Side-chain replacements in a minibinder against a DUF3168 domain-containing protein

Target, a DUF3168 domain-containing protein: MFKSVSDELFGFFSGLSDFNAVMKREVDGNDKTFLFPIVALEGNTLPLTTYYLGERTPDTKDRSQLNLVVIFWFDQSSYDACCAFADVMVNKIDEKYNFLSASIDYNEESFTYSAMVSFNLL

Starting binder: SSMLERLQQLLEDLLEMFAFHFVNQEGFDEEDVEDAIDLAREEYAEEIERDVEAGEESIKELYLKHGAKMYAFIEKRLEEIAAQ

In silico complex, binder last:
Amino acid sequence: MFKSVSDELFGFFSGLSDFNAVMKREVDGNDKTFLFPIVALEGNTLPLTTYYLGERTPDTKDRSQLNLVVIFWFDQSSYDACCAFADVMVNKIDEKYNFLSASIDYNEESFTYSAMVSFNLL
Amino acid sequence: SSMLERLQQLLEDLLEMFAFHFVNQEGFDEEDVEDAIDLAREEYAEEIERDVEAGEESIKELYLKHGAKMYAFIEKRLEEIAAQ
Repeated sequence: MFKSVSDELFGFFSGLSDFNAVMKREVDGNDKTFLFPIVALEGNTLPLTTYYLGERTPDTKDRSQLNLVVIFWFDQSSYDACCAFADVMVNKIDEKYNFLSASIDYNEESFTYSAMVSFNLL
Repeated sequence: SSMLERLQQLLEDLLEMFAFHFVNQEGFDEEDVEDAIDLAREEYAEEIERDVEAGEESIKELYLKHGAKMYAFIEKRLEEIAAQ
């Protein structure tokens, strides 16, 4: 049986109370997890999480691993929250997956902070 | 080409992620989602091949560009179906 990447990521993050405390909230009377593949359209509020497959070179040594990039998006007033959340999520990701890198950036055009985390699934 | 095959595989993996997202997270009908995904494949197939042949963008740039376009296309189609 094969699990889709989306199914695995949703199960992982939605099982973390620290993730849900920030990324799960009520929309129109229903709980919604703000986790989206690749993009979140303009109608969504911050904070939110996006993810996509990272590029990788084929491994001729039979060590190919699936690379994931996850991005946590916060509004411009929320730098400290973004940093704190990213630190917790990096620790949780590193417990289960092969953590590679993390960075925080500011987008002047959208007035957002983003924490980008790269890791490999096992 | 090797680049085209790699990009096509990444986009197919992404479309599987879209299917899960729209069905399980957004609650759209599974058959409608698969139909919208098929339409997105048809809509962008020539543009994807053309962009790879042009050789001006990296595989990452093309993946993110086309992934975002297909996401928006699929969502719009699903909203149109729901409005009927």

Every structure and effect on binding described here is predicted by computation, not measured.

The first mutant, F20W in binder helix 1, is expected to enhance affinity greatly over the starting design. Both rings rest against target S6, D7 and F10, while binder M17 loses its contact with target S6. The larger indole probably covers the same patch more fully. This mutant becomes the reference, the design on which new mutants are built and against which they are judged.

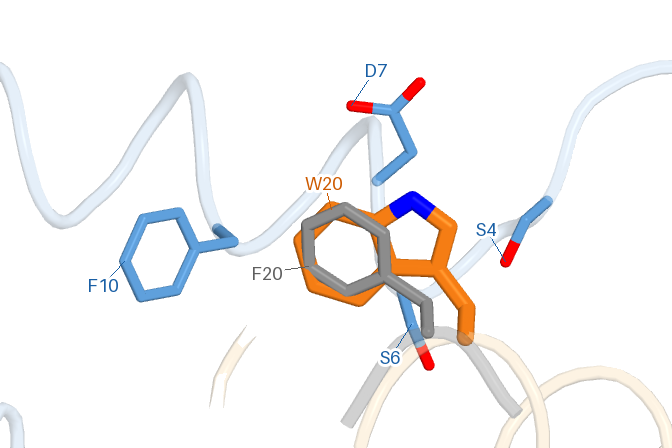
F20W beside target S6, D7 and F10, with the old side chain gray, the new one orange and target residues blue. The close-ups each come from a single predicted structure, whose polar contacts are dashed; a bond that most other predictions lack is treated as absent in the text.

With Q25V/E26D, predicted affinity is sharply reduced, so the reference stays. Valine still touches target F10 but cannot make glutamine's hydrogen bond to the backbone of target L35. Aspartate, one carbon shorter than glutamate, loses the salt bridge to target K32, and binder Y71 leaves target V39. Either replacement could be responsible.

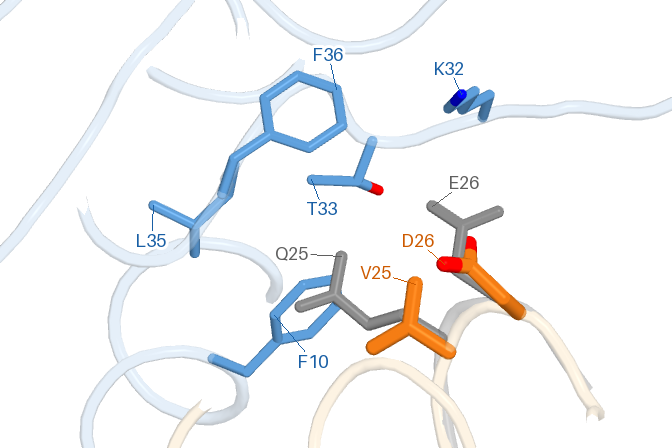
Q25V/E26D with target F10, K32 and L35.

L10I/E26T is also expected to reduce affinity greatly and is dropped. In the reference, binder L10 only grazes target E55, while binder E26 pairs with target K32. Threonine removes that negative charge, a plausible cost, but the mutant has no reliable bound structure to inspect.

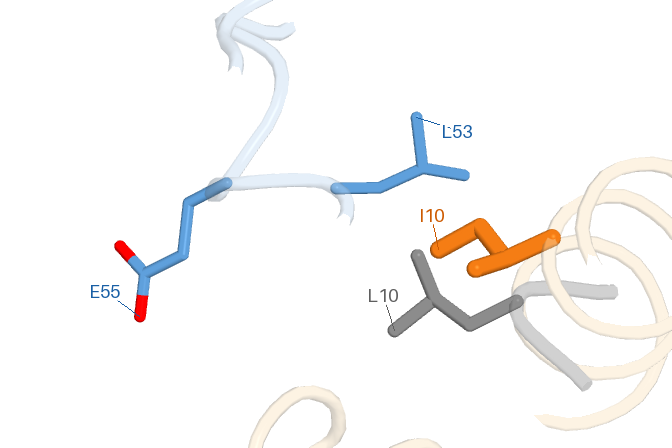
L10I with target L53 and E55.

For Q25R/A68M, the prediction is reduced affinity, and neither replacement is kept. Arginine retains glutamine's contacts and adds a hydrogen bond to the backbone of target T33. In helix 3, methionine keeps alanine's contact with target V39 and reaches target I38, as binder Y71 now does. These added contacts do not explain the decline.

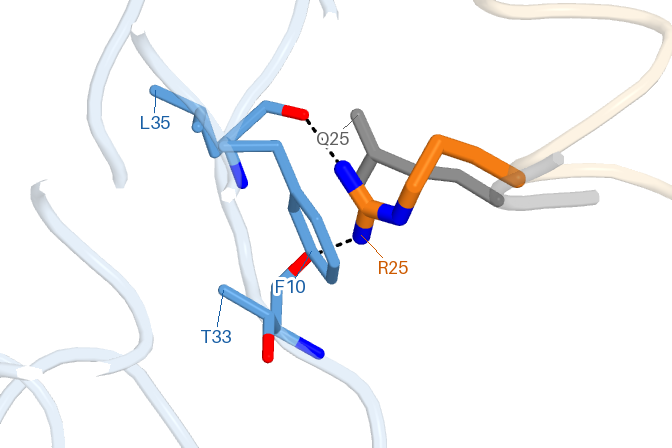
Q25R with target F10, T33 and L35.

A large reduction in affinity is expected from W20Y/Y63K, which is set aside. Tyrosine offers a smaller ring to the patch around target F10. Lysine removes a helix 3 ring that lay against target Y52, in a residue that also hydrogen-bonded to the backbone of target L53. Both changes may matter, though the mutant cannot be placed on the target with confidence.

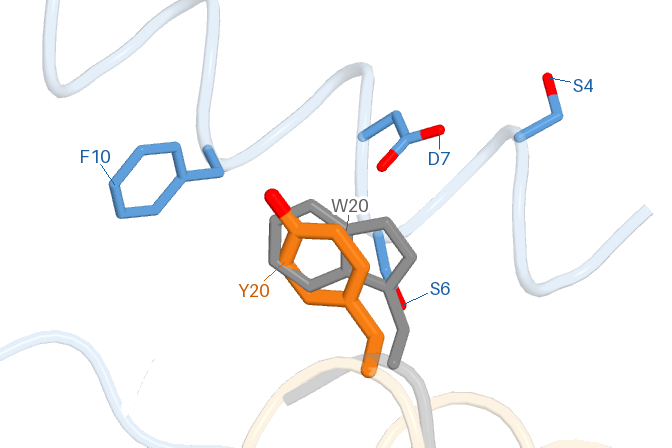
W20Y with target S6, D7 and F10.

A19E/I59L is expected to enhance affinity. Binder A19 had no lasting contact, whereas glutamate reaches target K3 and forms a salt bridge. Binder position 59 only brushes target E55 with either side chain. The charge pair is an appealing explanation, but it is not tested alone, and binder E16 also gains a contact with target F2. Both replacements join F20W in the reference.

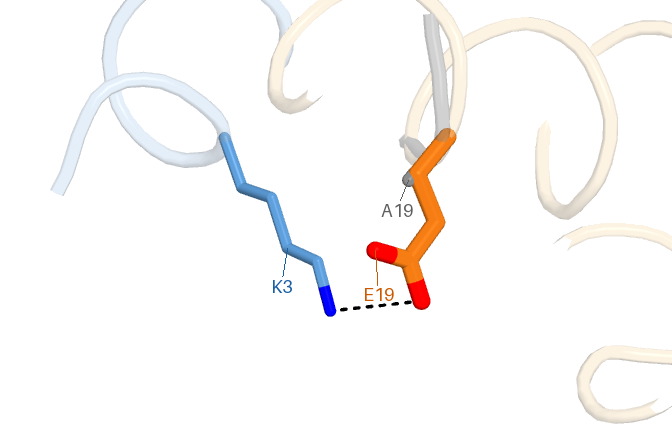
A19E with target K3.

L10Y leaves predicted affinity essentially unchanged. Leucine skims target L53, G54 and E55, while tyrosine lies against target R56 and hydrogen-bonds to its backbone. Binder M17 also picks up target L53. The new bond may only repay the cost of taking polar groups out of water. The reference keeps leucine.

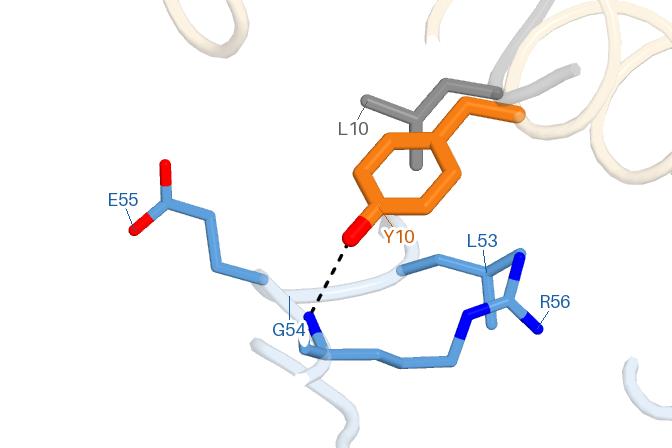
L10Y with target L53, G54, E55 and R56.

On its own, Q25L is expected to reduce affinity, so glutamine stays. Leucine preserves the contact with target F10 but gives up hydrogen bonds to the backbone of target T33 and L35. A wholly nonpolar side chain may be a poor neighbor for this polar stretch of backbone.

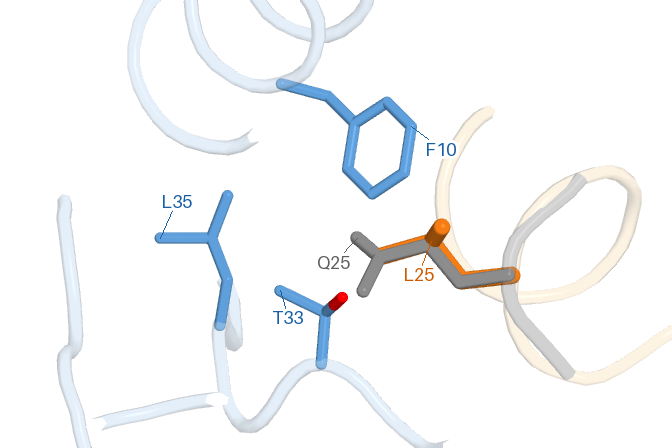
Q25L with target F10, T33 and L35.

W20Q/G67W greatly reduces predicted affinity and is discarded. Glutamine removes the indole that covered target K3, S6, D7 and F10. Meanwhile, tryptophan may crowd the spot where binder G67 just meets target I38. No trustworthy complex emerges to distinguish lost packing from a clash.

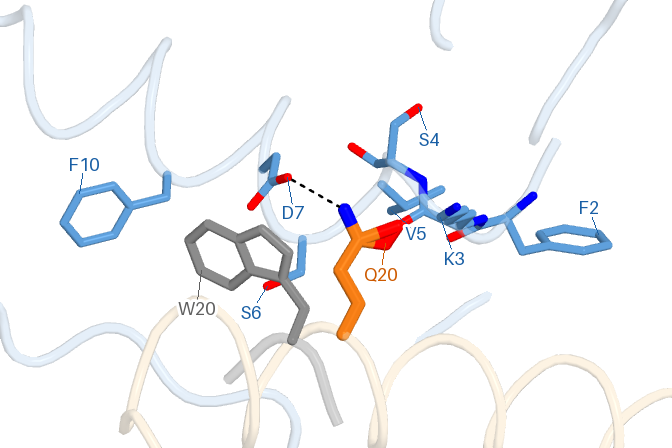
W20Q with target K3, S6, D7 and F10.

Reduced affinity is expected for D13V/E16W, leaving the reference as it is. Valine touches target F2 and L53, as aspartate did. Tryptophan lies against target F2 and K3 but lacks glutamate's hydrogen bond to the F2 backbone, and binder M17 loses contact with that phenylalanine. Removing two acidic side chains may cost more than the added nonpolar surface returns.

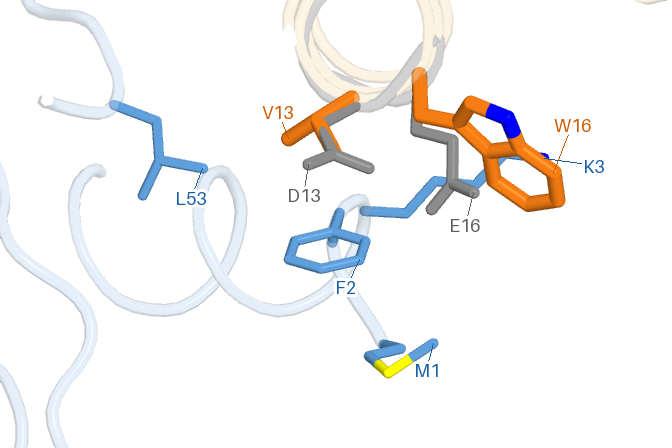
D13V/E16W with target F2, K3 and L53.

L14K/L64V is expected to reduce affinity severely and is not retained. Both leucines pressed against target I38, and binder L64 also met target Y52. Their replacements make only glancing contacts, and binder D13 and E16 let go of target F2. A charged lysine and a shorter valine both seem ill suited to this hydrophobic surface.

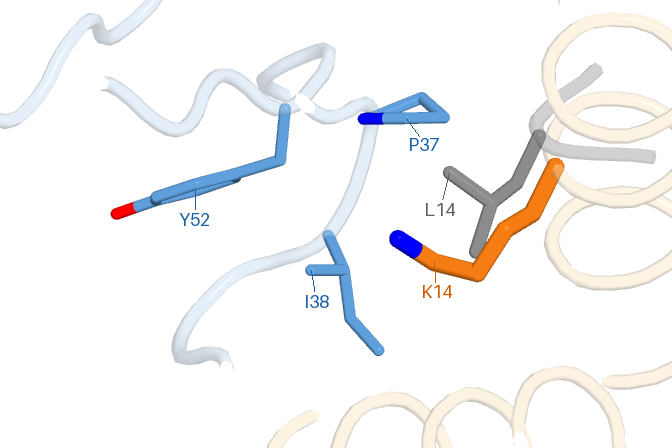
L14K with target P37, I38 and Y52.

Predicted affinity is much reduced by M17V/F18A, so the reference stands. The flexible methionine spanned target F2, V5, S6 and Y51, whereas valine meets target P37, Y51 and L53. Alanine loses phenylalanine's hold on target P37 and I38, and binder Q25 loses its hydrogen bond to target L35. Shrinking both neighbors probably leaves the interface underfilled.

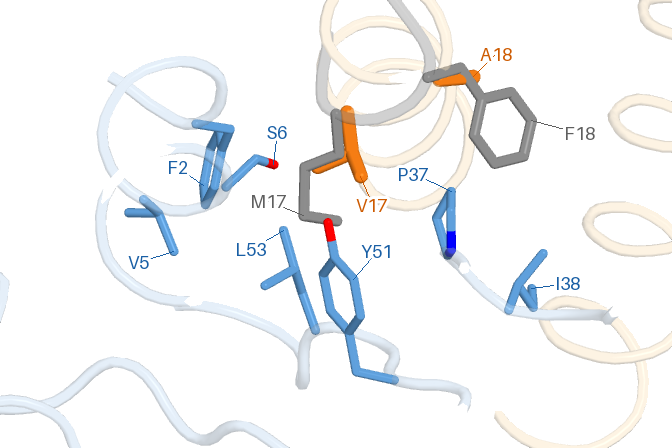
M17V/F18A with target V5, P37, I38, Y51 and L53.

L10R/M17H is likewise expected to reduce affinity greatly and is left behind. Arginine puts a charge where leucine lightly touched the target, and histidine puts a rigid, polar ring where methionine fitted among target F2, V5, S6 and Y51. A mismatch there is plausible, but the bound arrangement is too uncertain to show it.

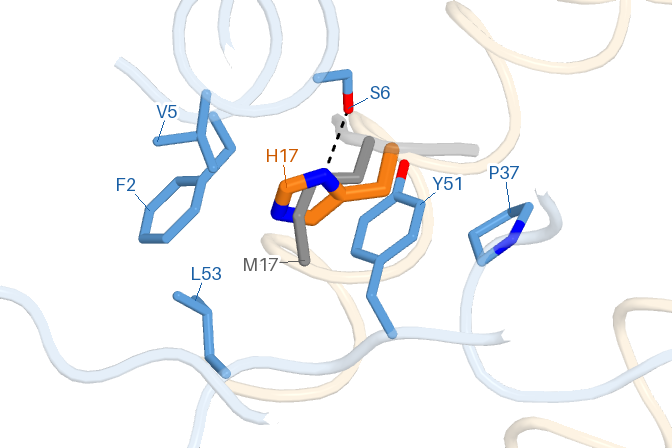
M17H with target F2, V5, S6 and Y51.

With L14A/Q25D, affinity is expected to be enhanced, and both replacements enter the reference. Alanine still touches target I38, and aspartate still touches target F10, though without glutamine's hydrogen bonds to the target backbone. Binder M17 gains target L53 and binder K60 hydrogen-bonds to target Y52, while binder D13 and E16 release target F2. The smaller side chains may let the binder settle differently, but neither can be credited alone.

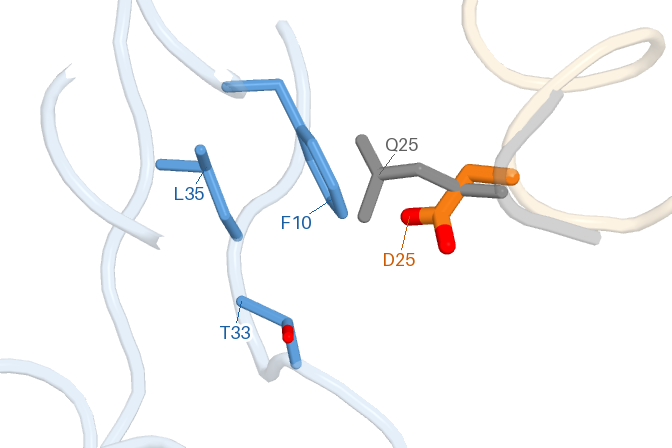
Q25D with target F10, T33 and L35.

L10A is expected to reduce affinity and is not adopted. In this reference, binder L10 rests against target E55. Alanine makes no steady contact, and binder A14 also loses target I38. Some bulk at position 10 appears to help seat helix 1.

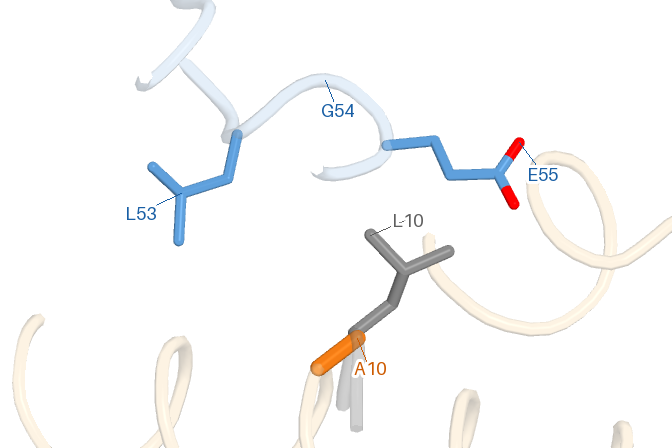
L10A with target L53, G54 and E55.

For L10N/F18Q, a large reduction in affinity is predicted, and the reference is unchanged. Asparagine only grazes target E55 and R56. Glutamine keeps phenylalanine's contact with target P37 but not with target I38, which binder Y63 also loses. Binder L59 gains target E55, apparently too little to offset replacing two hydrophobic side chains with amides.

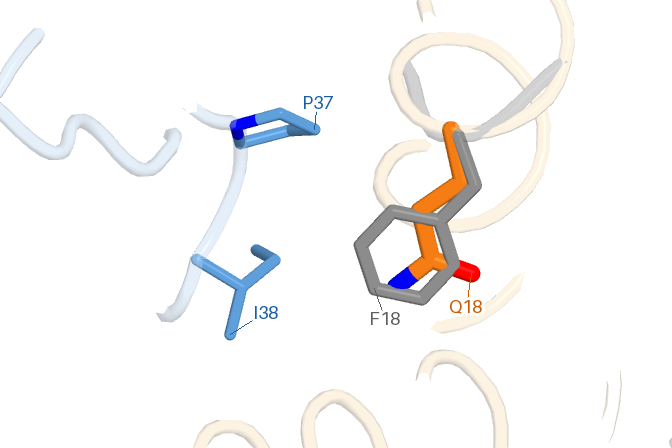
F18Q with target P37 and I38.

The best design of the series carries L14A/A19E/F20W/Q25D/I59L, which together are expected to enhance affinity greatly over the start.

Its sequence: SSMLERLQQLLEDALEMFEWHFVNDEGFDEEDVEDAIDLAREEYAEEIERDVEAGEESLKELYLKHGAKMYAFIEKRLEEIAAQ

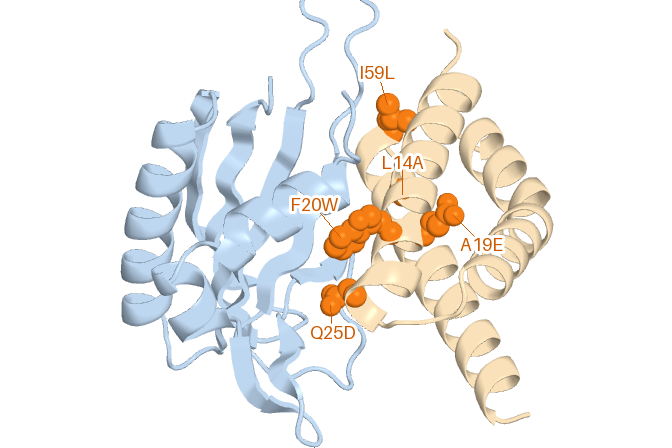
The whole final complex, with the target pale blue, the binder pale orange and side chains that differ from the start as orange spheres.

Against this target, the predictions favor a hydrophobic, largely aromatic face built from binder helices 1 and 3. The clearest preference is tryptophan at binder position 20, over target S6, D7 and F10. Binder M17 covers target Y51 and L53, binder F18 covers target P37 and I38, and binder Y63 and L64 meet target Y52. Smaller or more polar residues at these four positions fare badly, though always in paired replacements. Binder H21 and Y71 also meet target P37 but are never varied. Binder position 10 does better with leucine than alanine and tolerates tyrosine, while position 14 accepts alanine.

Around that face, the predictions favor polar binder residues: glutamate at 26 to reach target K32, and glutamine or, alongside A14, aspartate at 25. E19 is favored together with L59, although its salt bridge to target K3 is absent from the final complex. The predictions argue against leucine at 25, against shrinking or charging the hydrophobic positions that carry the interface, and against assuming that more contacts mean higher predicted affinity.